Student: The target is RutC family protein HI_0719 from Haemophilus influenzae.

Target sequence: MMTQIIHTEKAPAAIGPYVQAVDLGNLVLTSGQIPVNPATGEVPADIVAQARQSLENVKAIIEKAGLTAADIVKTTVFVKDLNDFAAVNAEYERFFKENNHPNFPARSCVEVARLPKDVGLEIEAIAVRK

Starting antibody Fv: VH: QVQLQESGPGLVKPSETLSLTCTVSGFFDAFSVLHWVRQAPGKGLEWLGVIELDEGTYYNTPFTSRLTISVDTSKNQFSLKLSSVTAADTAVYYCARQQGWAIDHWGQGTLVTVSS VL: EIVLTQSPDFQSVTPKEKVTITCRASQSDDAARHWYQQKPDQSPKLLIKHAKTLASGIPSRFSGSGSGTDFTLTINSLEAEDAATYYCQQHYPNSVTFGQGTKLEIK

Modelled complex:
């Protein structure tokens, strides 16, 4: 089996023509994670709390694949407003340090015109299984 | 406070189209997921389908050829149309909101009777 | 296609008893599991979400447990107001399934 679907209730429900992640064996690719709390369905108002929530959603999906946040090698951060980047970046750094990431992932960060549900950011990730 | 209210004709003739509206009072959440569920008299809950704003609609397999769920965001209204109805489609119809993974808010339901 | 089978279909119960309702899924997936209560002539009400978490305002006599294919709703000292029909529900990508329901009546 070359491709498997990752599905966990510990990340937001995927309703639509997409899945939470695909597992290719050596690579796991997540969908972009908006900062919805999967237990409550709510989005935090504060952009730093949103960054944490999106990263925790990515982490939950990666863990369902049998990996850890330390296995993430690439992230893409979509932000509504790059003026928030310094605050988002500080929380991003804390997250990966807390998860014992050896080197930080490769990263793109871009400003976008609009995100689903009018959220302030969205994060997707690629992880490697060694 | 979110409230859901189903409305529509209580009586529909066989072979015609059952048409219902679910009106949401208050503001839509930025992340809105709405289900239609029905319950025939004396029977259990039967899931009909779901709509997520901007992502699309998904139907329970037996209904894919007859069921249409749609939304008019300018009126905060969701619609259900079920074509070619028979007496077997007599039921209480609910609209219900999903938050996170759970359906946490249900309308009162509206009885639709299919009879000549 | 996932089928949820509840047991029992019906139970006549005495107040203060412990009542256990089971829900079995035909396949083991990491899907969300929820329980609903429906009193006569009322809409369903969310009782338990994610197999174990009480919904807001639900009395602590209700509890949920289970994983994989087997899930359990327990009422740890039945009260007369708990006479209702109980449904388990499973959420998969783009679909929802309900169990057939379990009706509890007071003797």

Tutor: Every structure and change in binding discussed here is a computational prediction rather than an experimental observation.

Student: Numbering each chain sequentially, what does light-chain A32H do?

Tutor: The alanine, in CDR-L1, only grazes target E9. Histidine is predicted to impair binding severely, so the starting design remains the running best. No reliable binding mode emerges, which leaves the cause uncertain, though there may be too little room for a ring.

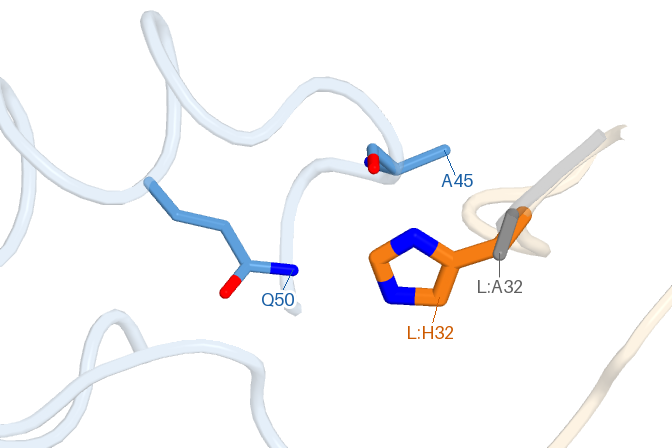
Light-chain A32H, with the earlier binder superimposed on the new model, shows the old side chain in gray, the new in orange and target A45 and Q50 in blue. The close-ups each come from a single predicted structure, whose polar contacts are dashed; the discussion ignores those that don't recur across predictions.

Student: What about light-chain K49L?

Tutor: This framework lysine has marginal contact with target A39. The design is a poorer predicted binder and is set aside. Leucine is just as marginal at A39, while light-chain D30 loses its hydrogen bond to target T8 and heavy-chain W101 gains contact with T8. The lost bond may matter, but the local contacts offer no explanation.

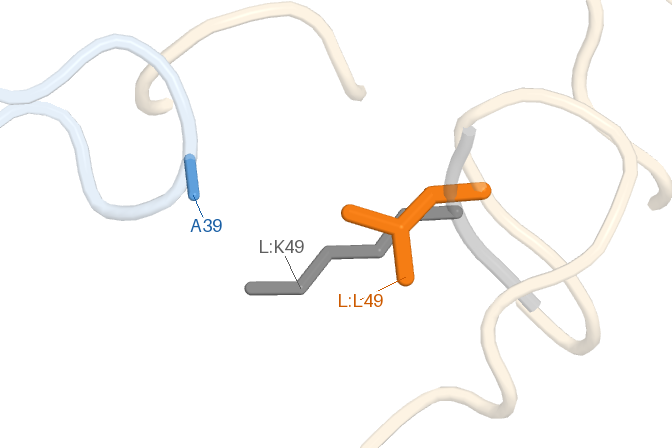
Light-chain K49L is shown with target A39.

Student: And heavy-chain W101R?

Tutor: This CDR-H3 tryptophan lies against target H7, E9, P12 and A13, and hydrogen-bonds to the backbone of E9 and A11. Arginine is predicted to be very harmful, so tryptophan stays. The new complex cannot be modelled with confidence. Arginine can donate hydrogen bonds, but probably cannot replace the broad, rigid ring against this loop.

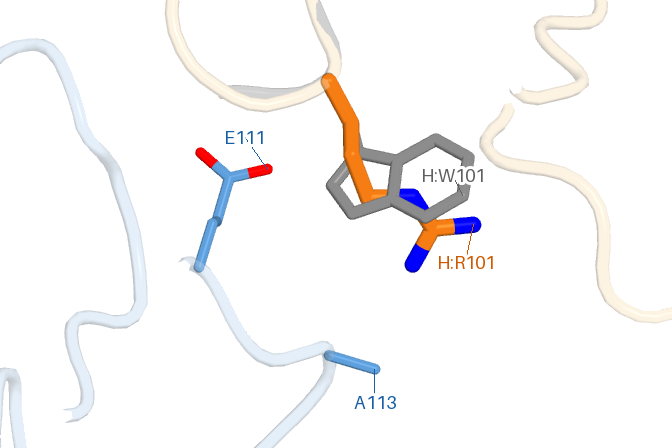
Heavy-chain W101R appears with target E111 and A113, the earlier binder overlaid on the new model.

Student: How does heavy-chain Y58D fare?

Tutor: The tyrosine, in CDR-H2, rests on target G16. Aspartate is predicted to weaken binding greatly and is dropped. The antibody's placement becomes uncertain. Glycine leaves its backbone exposed for a flat ring to cover, a role that a short, charged side chain probably fills poorly.

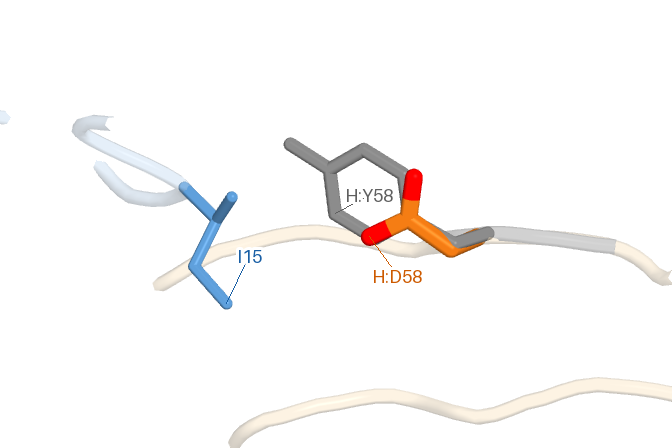
Heavy-chain Y58D appears with target I15, the earlier binder overlaid on the new model.

Student: What happens with heavy-chain E55L, in the same loop?

Tutor: The glutamate just brushes target I15, G16, P17 and Y18. The design is far inferior by the score, so glutamate stays. There is no trustworthy pose, and such light contacts do not explain so large a loss. The loop may need a polar or charged residue here.

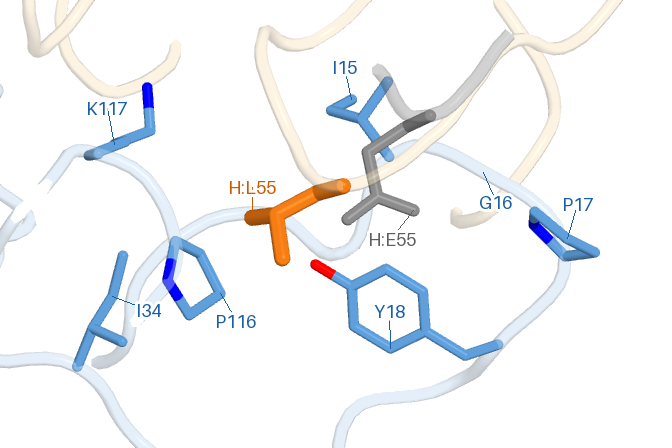
Heavy-chain E55L is shown with target I15 to Y18, I34, P116 and K117.

Student: What does heavy-chain F31L do?

Tutor: This CDR-H1 phenylalanine sits against target I34, V36 and K117. Leucine is predicted to improve binding, and this design becomes the running best. Leucine keeps the K117 contact and exchanges the other two for target V43. Heavy-chain D54 gains a salt bridge to K117, and heavy-chain E55 settles against target I15 and G16. A smaller hydrophobic side chain may let neighbouring CDR-H2 approach more closely.

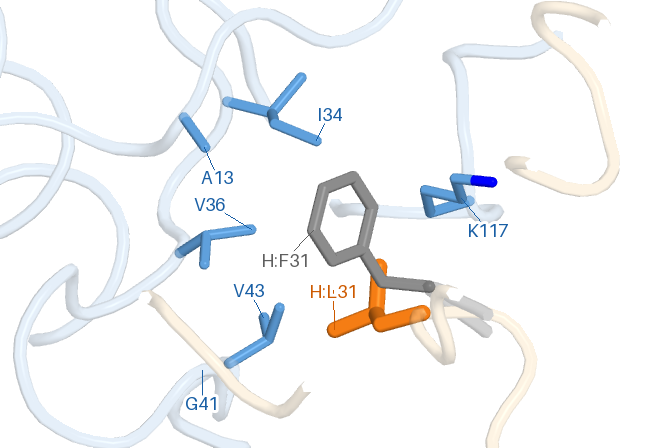
Heavy-chain F31L is shown with target residues including I34, V36, V43 and K117.

Student: On that background, what about light-chain Y92S?

Tutor: The tyrosine, in CDR-L3, scarcely reaches target H7. Serine is predicted to be harmless, but brings no advantage and is not kept. It too only skims H7. Elsewhere, gains such as a hydrogen bond from light-chain H34 to target E9 accompany losses, including light-chain D30's bonds to target T8 and E9. The ring appears dispensable.

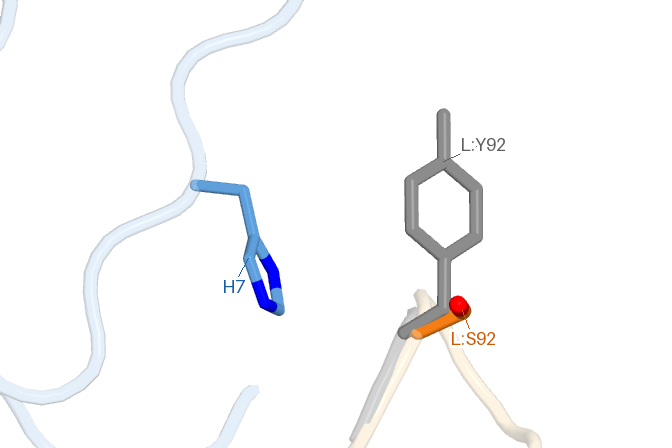
Light-chain Y92S is drawn with target H7.

Student: And next door, light-chain P93R?

Tutor: The proline leans on target H7. Arginine makes a much poorer predicted binder and is discarded. With no dependable structure, I can only suggest that its length or charge fits badly here.

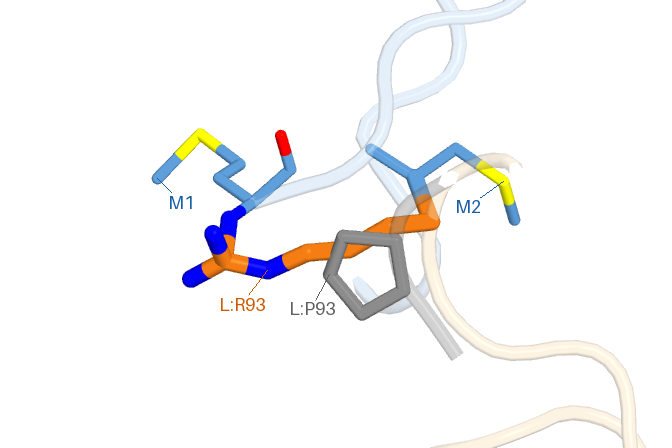
Light-chain P93R appears with target M1 and M2, the earlier binder overlaid on the new model.

Student: What comes of heavy-chain Q99K?

Tutor: This CDR-H3 glutamine hydrogen-bonds to the backbone of target G41. Lysine is predicted to strengthen binding greatly and joins heavy-chain F31L in the running best. It lies along G41 and forms a salt bridge with target E42, while light-chain K49 gains a hydrogen bond to the backbone of target A39. The new charge pair probably outweighs the costs: heavy-chain D29 now sits near the similarly negative E42, and light-chain D30 loses its bonds to target T8 and E9.

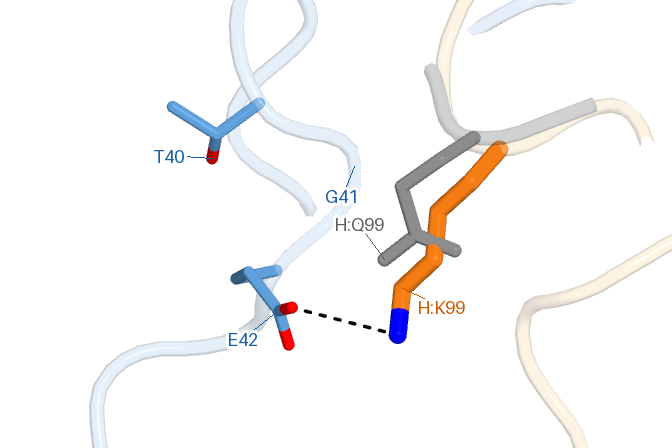
Heavy-chain Q99K is shown with target T40, G41 and E42.

Student: What about lysine two positions along, heavy-chain W101K?

Tutor: The tryptophan still has its original contacts and backbone hydrogen bonds, and now also meets target P38. The substitution is predicted to be very harmful and is not adopted. No convincing pose is found. A slender, charged chain presumably cannot cover the surface that the ring does.

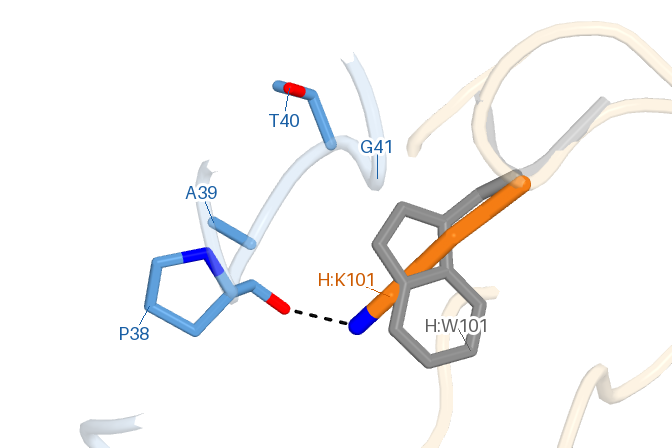
Heavy-chain W101K appears with target P38 to G41, the earlier binder overlaid on the new model.

Student: How does heavy-chain A30E compare?

Tutor: This CDR-H1 alanine hydrogen-bonds through its backbone to target K117. Predicted binding is essentially unchanged, so alanine stays. Glutamate retains that bond, which needs no particular side chain, and also rests against K117, but it approaches the negative charge of target D118. Repulsion may cancel the benefit of added contacts here and elsewhere.

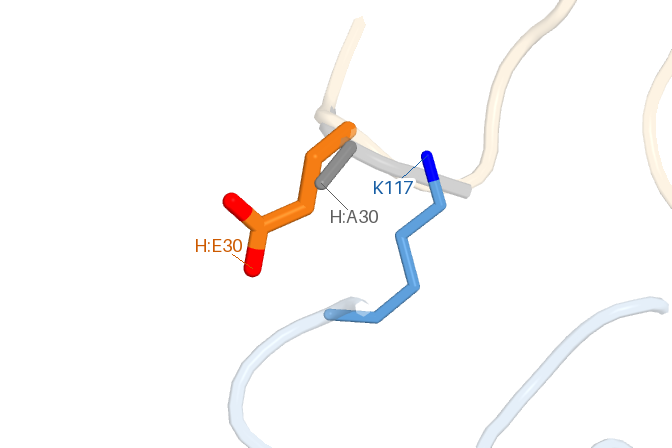
Heavy-chain A30E is drawn with target K117.

Student: And light-chain H91N?

Tutor: The backbone of this CDR-L3 histidine hydrogen-bonds to target H7. The design is about level by the score, and the running best stands. Asparagine makes the same bond, which probably explains why the exchange matters so little.

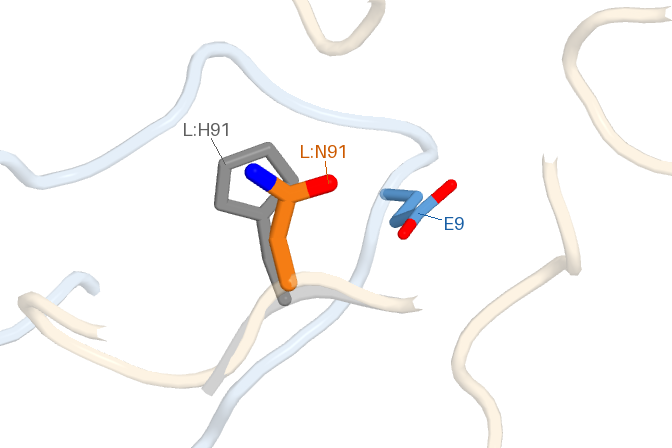
Light-chain H91N is drawn with target E9.

Student: What does heavy-chain W101R do in the present running best?

Tutor: The tryptophan here contacts target H7, E9, P12, A13 and P38, with hydrogen bonds to the E9 and A11 backbone. Arginine is again predicted to impair binding severely and is left out. Once more the pose is unreliable. Together with lysine, this suggests that the gains elsewhere cannot compensate for trading this ring for a flexible cation.

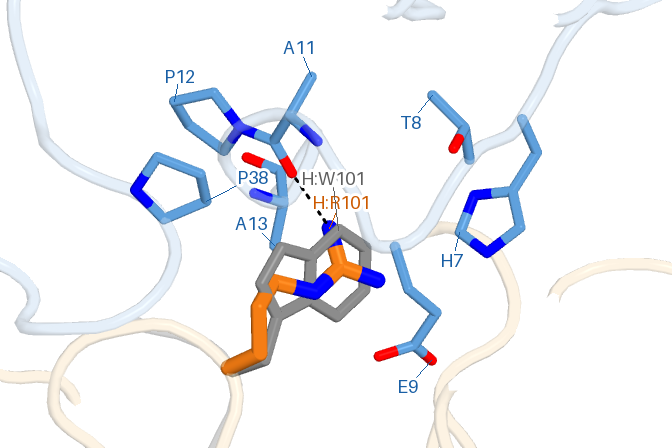
Heavy-chain W101R is shown with target residues including H7, E9, P12, A13 and P38.

Student: What about light-chain P93H?

Tutor: The proline still rests against target H7. Histidine is predicted to be slightly helpful and enters the running best. It hydrogen-bonds to the backbone of target Y18. Light-chain D30 regains its bond to target T8, and light-chain Y92 closes on H7. However, heavy-chain D54 loses its salt bridge to target K117, and heavy-chain E55 draws away from target I15 and G16. That trade between the chains may be why the gain is small.

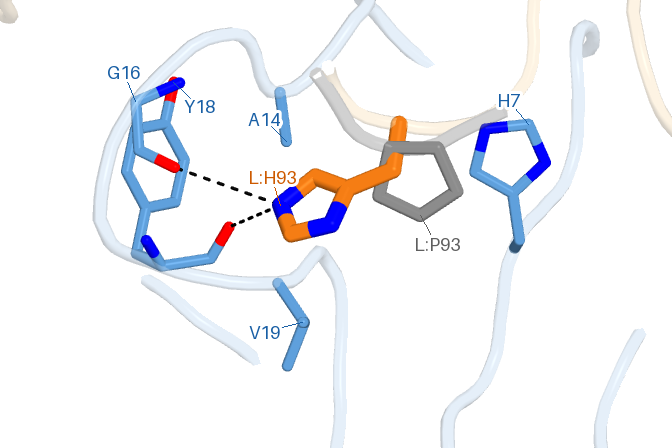
Light-chain P93H is shown with target H7, A14, G16, Y18 and V19.

Student: And light-chain H93V from there?

Tutor: That removes the histidine bonded to the backbone of target Y18. Valine is predicted to be harmless but no better, so histidine is retained. Valine instead hydrogen-bonds through its own backbone to target H7. The heavy-chain D54 and E55 contacts return, while light-chain D30 lets go of target T8. The two arrangements seem nearly equivalent, so the Y18 bond looks optional.

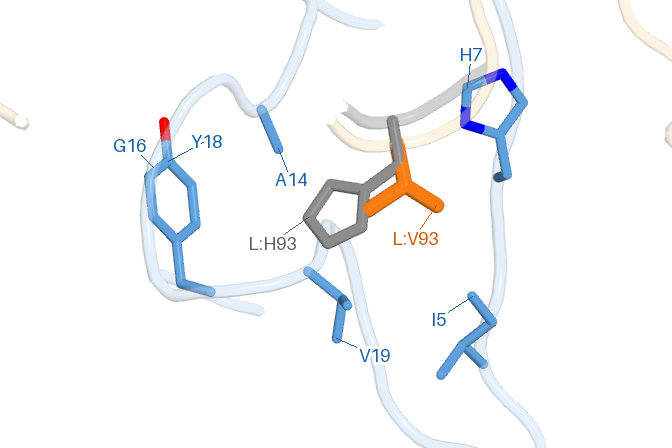
Light-chain H93V is shown with target I5, H7, A14, G16, Y18 and V19.

Student: Which design is best overall?

Tutor: The one with heavy-chain F31L/Q99K and light-chain P93H. It is a far better predicted binder than the start, and its interface is modelled with confidence.

Its sequence: VH: QVQLQESGPGLVKPSETLSLTCTVSGFFDALSVLHWVRQAPGKGLEWLGVIELDEGTYYNTPFTSRLTISVDTSKNQFSLKLSSVTAADTAVYYCARQKGWAIDHWGQGTLVTVSS VL: EIVLTQSPDFQSVTPKEKVTITCRASQSDDAARHWYQQKPDQSPKLLIKHAKTLASGIPSRFSGSGSGTDFTLTINSLEAEDAATYYCQQHYHNSVTFGQGTKLEIK

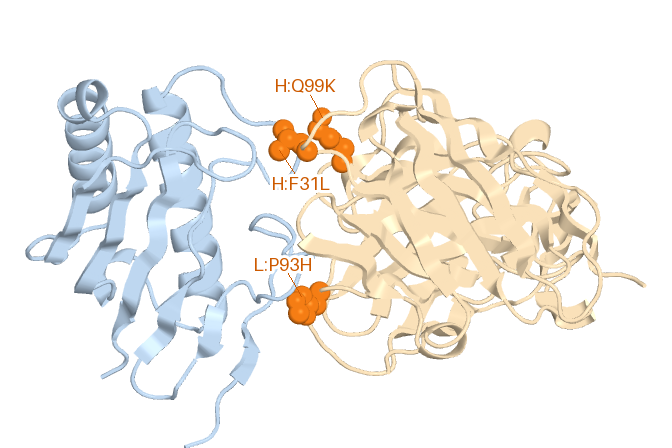
The whole final complex shows the target in pale blue, the binder in pale orange and the side chains that differ from the start as orange spheres.

Student: So what does this target want from a binder?

Tutor: The predictions favor aromatic rings laid against its loops: heavy-chain W101 on the target stretch from H7 to A13 and on P38, and heavy-chain Y58 on target I15 and G16. They favor lysine at heavy-chain 99 to pair with target E42, and a medium-sized hydrophobic residue, leucine rather than phenylalanine, at heavy-chain 31 beside target V43 and K117. The model also pairs heavy-chain E52 with target K117 and light-chain H50 with target E9, though no substitution tests these.

There is more freedom at heavy-chain 30 and light-chain 91 and 92, where the replaced residues made backbone bonds or only faint contact. Light-chain 93 accepts proline, histidine or valine, with histidine slightly ahead of proline.

The predictions argue against arginine or lysine at heavy-chain 101, aspartate at heavy-chain 58 and arginine at light-chain 93. They also disfavor histidine at light-chain 32 and leucine at heavy-chain 55 or light-chain 49, so a residue that hardly meets the target is not necessarily free to change.